# Nanobody substitutions against molybdopterin-guanine dinucleotide biosynthesis protein B

Target, molybdopterin-guanine dinucleotide biosynthesis protein B from Salipaludibacillus: MKIHQIVGYTNSGKTTIISTIIRALSLEDLKVATIKHHGHEDPLVKESEEKDSVKHRNAGAVGTLVANENEFNWIVHHEGQFLLEDYVRMYQALPLDLLLIEGYKKEAYMKTVILRSEKDLELLHKAKNITAVICWDKDCMIRLKRSRTLPLFHVENLEEYVQWFKEQVIKGGEYE

Starting nanobody, numbered sequentially along the chain: EVQLVESGGGLVQAGGSLRLSCVASGIDLSDAWLAWYRQPPGNERDWVATILYDNVALADSVKGRFTVSRDNAKNTLYLQMNSLEPEDTATYYCWDLQNLIWGQGTLVTVSS

All structures and binding effects described here were computed, not measured.

## Step 1: L97Y/L100K

With L97Y/L100K in CDR3, predicted affinity fell far below that of the starting design, the first parent. Leu97 had rested against the target's Thr16 and hydrogen-bonded through its backbone to Arg23, which Leu100 also touched. The variant could not be placed reliably. Tyrosine may have been too bulky, or lysine repelled by the arginine.

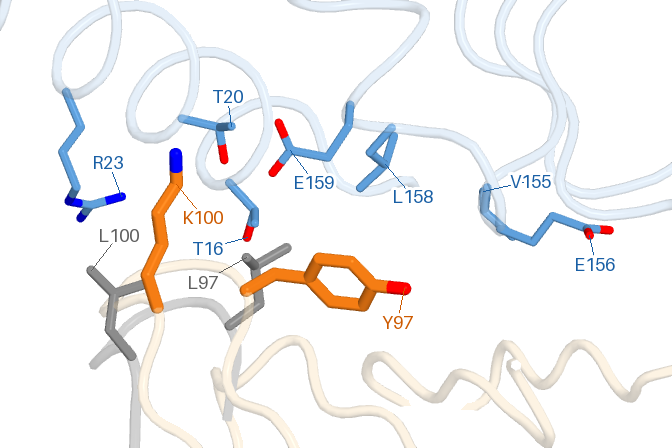
L97Y/L100K near the target's Thr16, Thr20 and Arg23, with old side chains gray, new ones orange and target residues blue. Dashes in these pictures mark polar contacts in a single prediction; a bond that most other predictions lack is treated as absent in the text.

## Step 2: Y53Q/V56A

The CDR2 pair Y53Q/V56A scored far below the parent. Tyr53 had lain against the target's loop residue Asn11, while Val56 only grazed the target's Trp136. No dependable binding mode emerged. Losing the ring was a plausible cause, since it had the firmer contact.

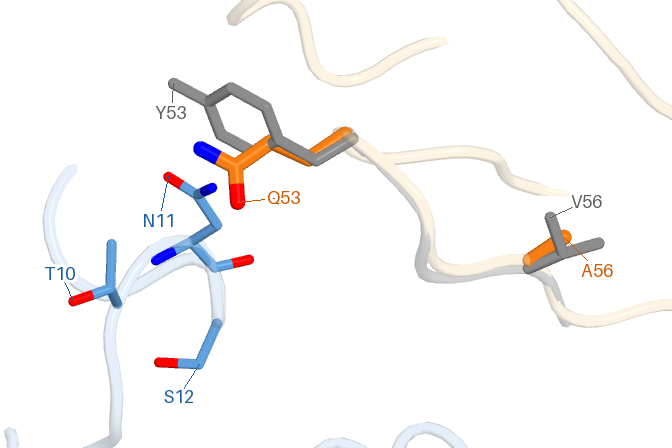
Y53Q/V56A laid onto the parent's pose, near the target's Thr10, Asn11 and Ser12.

## Step 3: L29V/L100A

Predicted affinity rose with L29V/L100A, which became the parent. Position 29 in CDR1 had no lasting target contact as either residue. In CDR3, Ala100 still touched the target's Arg23, so that contact did not need leucine's length. The contacts did not explain the gain or assign it to either substitution.

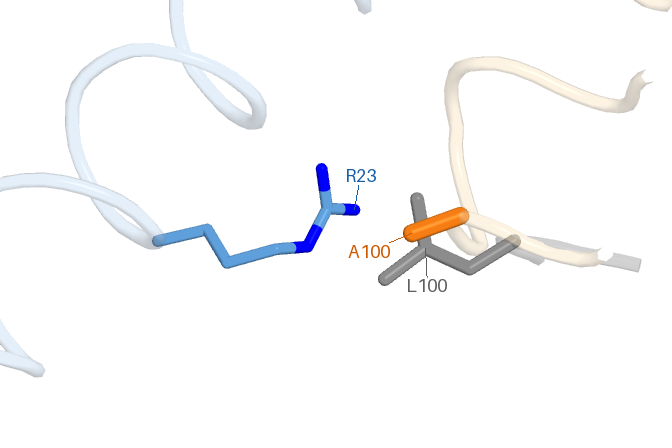
L100A beside the target's Arg23.

## Step 4: T50N/L97P

T50N/L97P left predicted affinity about level and was not kept. In CDR2, Asn50 preserved threonine's contact with the target's Trp136 and also reached Val155, hydrogen-bonding to its backbone. In CDR3, Pro97 stayed against the target's Thr16 but lost the backbone bond to Arg23, while neighbouring Gln98 gained packing with Ser19. Gains and losses may have cancelled.

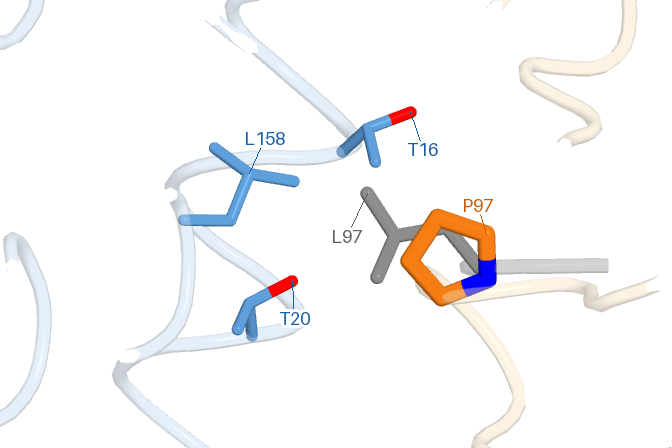
L97P near the target's Thr16, Thr20 and Leu158.

## Step 5: T50E/N55E

Two glutamates in CDR2, T50E/N55E, sent predicted affinity sharply down. Thr50 and Asn55 had both touched the target's Trp136, and Asn55 had also met Arg116 and hydrogen-bonded to the backbone of Asn11. The variant's placement was uncertain. Glutamate cannot donate a hydrogen bond as asparagine does, and partly burying two charges beside a tryptophan was probably costly.

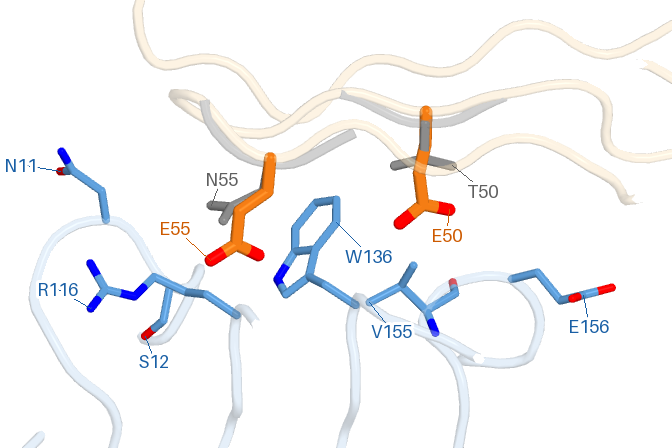
T50E/N55E laid onto the parent's pose, near the target's Asn11, Arg116, Trp136 and Glu156.

## Step 6: A32S/V56R

A32S/V56R scored above the parent and replaced it. Position 32 in CDR1 made no steady target contact before or after, and Arg56 in CDR2 only brushed the target's Trp136, as valine had. Both substitutions added polarity outside the main contacts, but nothing at the interface accounted for the improvement.

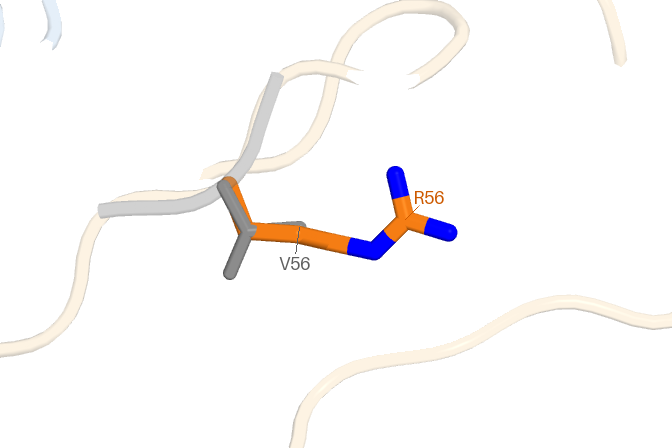
V56R, with no target residue close enough to be drawn.

## Step 7: L52E/N55E

A steep fall in predicted affinity followed L52E/N55E in CDR2, and no reliable complex was obtained. Leu52 had given the target's Trp136 a nonpolar partner, while Asn55 linked it with Asn11 and Arg116. As in step 5, acids seemed ill suited here despite the nearby arginine, although the shared N55E could have caused both losses.

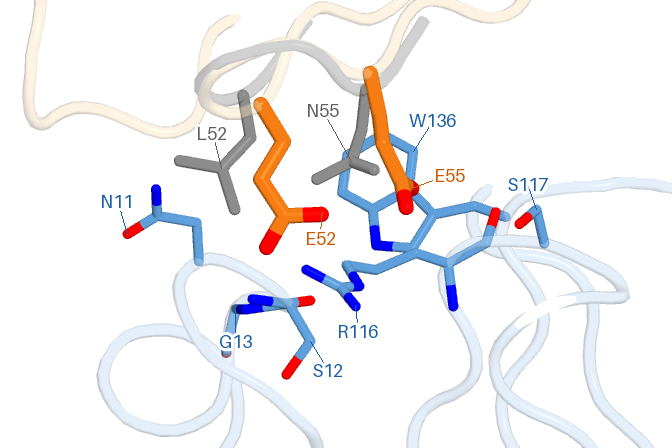
L52E/N55E laid onto the parent's pose, near the target's Asn11, Arg116 and Trp136.

## Step 8: L97F/A100R

The CDR3 variant L97F/A100R scored below the parent. Leu97 in this parent touched only the target's Thr16, whereas Phe97 also reached Thr20 and Leu158. Arg100 exchanged alanine's contact with the target's Arg23 for a salt bridge to Glu159. However, the binder's Gln98 lost its hydrogen bonds to Thr16 and Ser19 and merely rested against Ser19. That loss may have outweighed the new contacts.

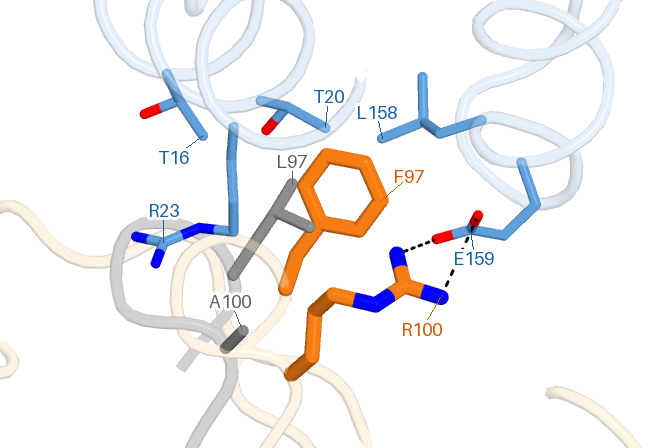
L97F/A100R near the target's Thr16, Thr20, Arg23, Leu158 and Glu159.

## Step 9: W33D

On its own, W33D in CDR1 caused a large fall in predicted affinity. Trp33 had nestled among the target's Gly13, Thr16, Ile17, Trp136, Val155 and Leu158, and the variant found no convincing position on the target. Aspartate would leave this largely nonpolar pocket mostly empty and put a charge into it, which suggested that the tryptophan was an anchor.

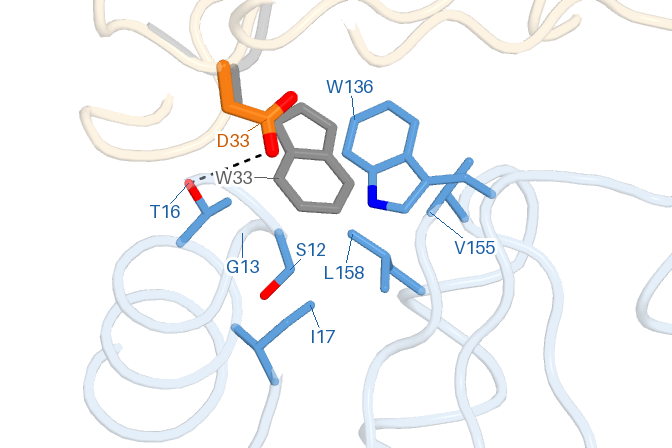
W33D near the target's Gly13, Thr16, Ile17, Trp136, Val155 and Leu158.

## Step 10: L52I/Y53F

L52I/Y53F in CDR2 scored far below the parent. The contacts of Leu52 with the target's Trp136 and Tyr53 with Asn11 gave way to an uncertain pose. Both substitutions were conservative, moving a branch point and removing a hydroxyl, so exact shape may have mattered as well as chemical class.

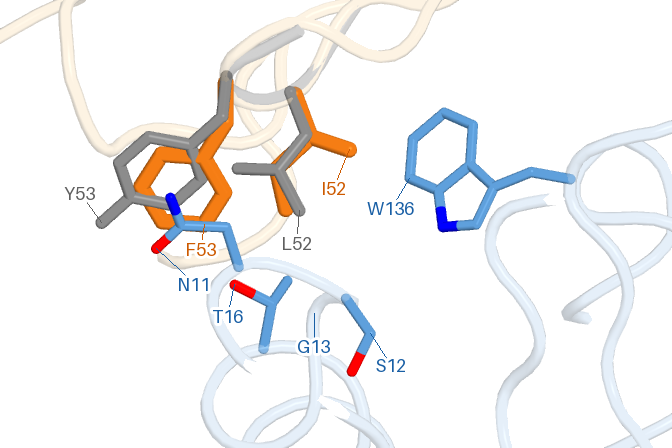
L52I/Y53F laid onto the parent's pose, near the target's Asn11, Gly13 and Trp136.

## Step 11: L52R/Y53H

Predicted affinity also dropped heavily with L52R/Y53H, again without a trustworthy pose. Arginine put a long, charged chain where leucine had met the target's Trp136, and histidine offered Asn11 a smaller ring. Either could have disturbed the fit of CDR2.

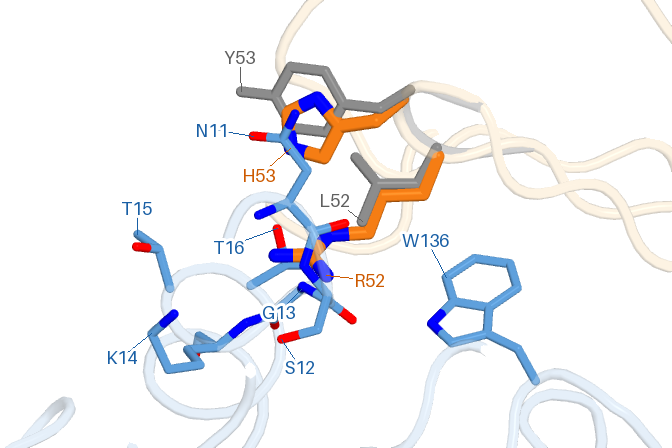
L52R/Y53H laid onto the parent's pose, near the target's Asn11, Gly13, Lys14 and Trp136.

## Step 12: L97Q

The single CDR3 substitution L97Q raised predicted affinity and was carried forward. Gln97 kept leucine's contact with the target's Thr16, reached Leu158 and hydrogen-bonded to Thr20. The backbone bond to Arg23, present at the start but absent in the parent, returned. Glutamine probably suited this partly polar helix face because its flexible stem could pack while its amide paired with a threonine hydroxyl.

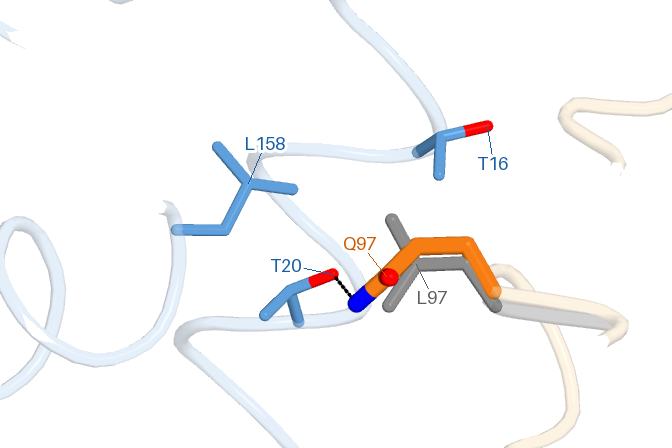
L97Q near the target's Thr16, Thr20 and Leu158.

## Step 13: A57V/Q97H

With A57V/Q97H, the design scored far below its new parent. In CDR2, Ala57 had lightly touched the target's Trp136, His154 and Val155, whereas Val57 pressed on Trp136 alone. His97 lost both of glutamine's hydrogen bonds and only skimmed the target's Thr16, Thr20, Arg23 and Leu158. The loosened CDR3 was a likely cause, though the larger residue at 57 may have contributed.

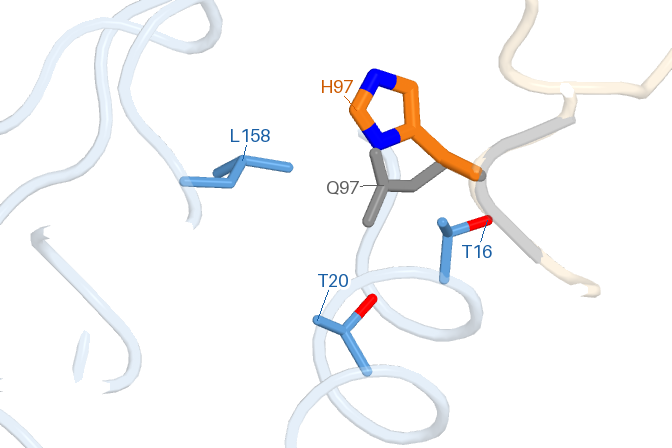
Q97H near the target's Thr16, Thr20 and Leu158.

## Step 14: L52F/Q98L

Predicted affinity fell with L52F/Q98L. In CDR2, Phe52 kept leucine's contact with the target's Trp136 and added Asn11, Ser12 and Gly13. In CDR3, Leu98 retained the backbone bond to the target's Arg23 but could not make glutamine's hydrogen bonds to Thr16 and Ser19. As in step 8, extra aromatic contact apparently failed to compensate for those bonds.

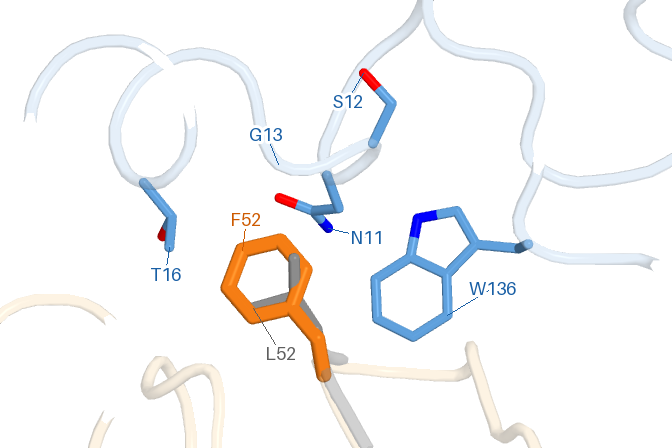
L52F near the target's Asn11, Ser12, Gly13 and Trp136.

## Step 15: Y53Q/A100M

Y53Q/A100M brought a large decline in predicted affinity. Gln53 in CDR2 still touched the target's Asn11 and Met100 in CDR3 still touched Arg23, but the binder's Gln98 lost its hydrogen bond to Thr16. That change seemed small for such a fall. Y53Q had also featured in step 2, hinting that glutamine was a poor stand-in for the ring.

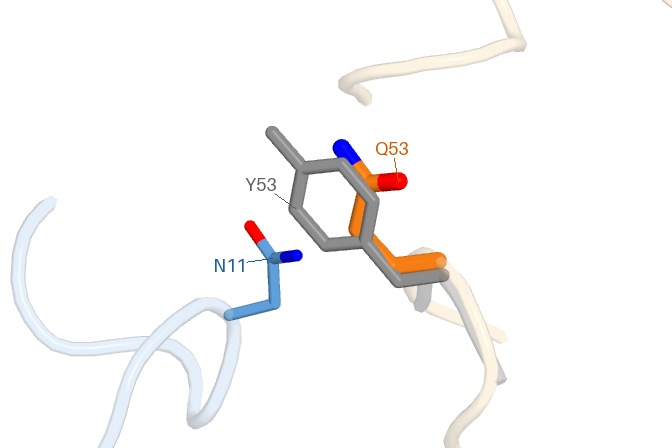
Y53Q beside the target's Asn11.

## Step 16: Y53D/A57I

The CDR2 pair Y53D/A57I scored well below the parent, a large loss that left no credible pose. Aspartate removed the ring beside the target's Asn11, and isoleucine added bulk where alanine had just reached Trp136, His154 and Val155. Their effects could not be separated.

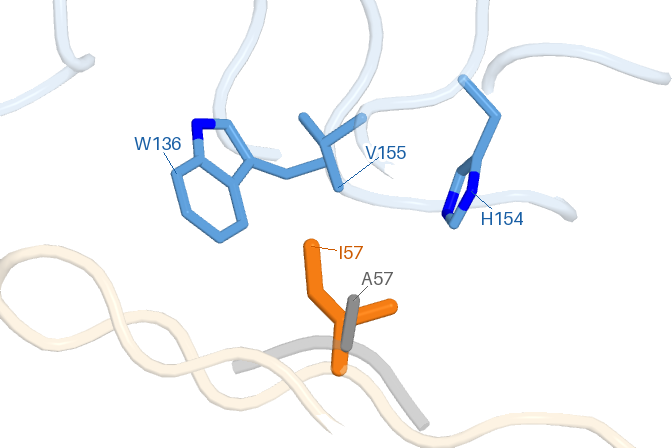
A57I laid onto the parent's pose, near the target's Trp136, His154 and Val155.

## Step 17: A57M

A57M alone, in CDR2, lowered predicted affinity greatly. Met57 made fuller contact than alanine with the target's Trp136 and His154, and the binder's Gln98 gained packing with Thr16, but framework Trp47 lost its contact with His154. Methionine may have crowded Trp47 away from the target. Limited room at position 57 would also fit the valine and isoleucine results.

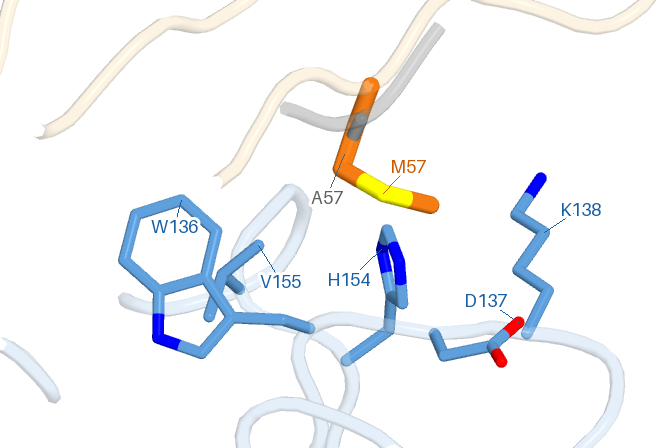
A57M near the target's Trp136, Lys138, His154 and Val155.

## The design with L29V/A32S/V56R/L97Q/L100A

The best design came from step 12. It scored far above the start and had a confidently predicted interface.

Final sequence: EVQLVESGGGLVQAGGSLRLSCVASGIDVSDSWLAWYRQPPGNERDWVATILYDNRALADSVKGRFTVSRDNAKNTLYLQMNSLEPEDTATYYCWDQQNAIWGQGTLVTVSS

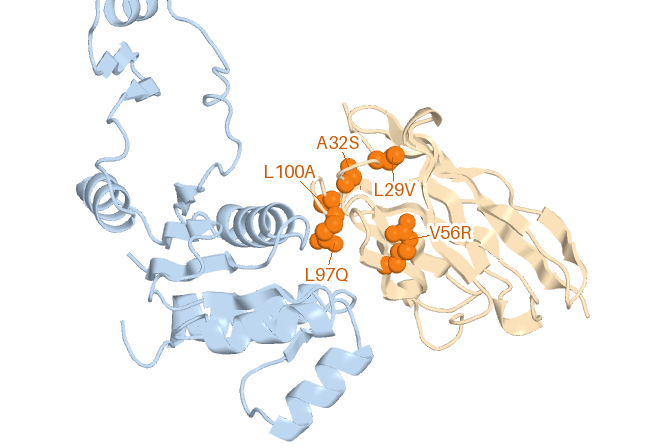
The whole final complex, with the target pale blue, the binder pale orange and side chains that differ from the start as orange spheres.

## What the predictions favored

The predictions favored tryptophan at binder position 33, in the pocket lined by the target's Ile17, Trp136, Val155 and Leu158. Around the target's Trp136 and Asn11, they favored keeping Leu52, Tyr53 and Asn55, with a small neutral residue at 50 and alanine at 57. Framework Trp47 met the target's His154 and Glu156, and Asp60 formed a salt bridge with Lys138, though neither binder residue was varied.

Along the target's helix, the preferred side chains were glutamines at 97 and 98, hydrogen-bonding to Thr20, Thr16 and Ser19, with alanine sufficient at 100 beside Arg23.

Variants scored lower with charge at 33, 50, 52 or 55, any tested replacement of Tyr53, added bulk at 57, rings such as tyrosine, phenylalanine or histidine at 97, or broken Gln98 hydrogen bonds. Most of that evidence came from paired substitutions, and only W33D, A57M and L97Q were tested alone. Extra contacts did not raise predicted affinity when they came with the loss of existing ones.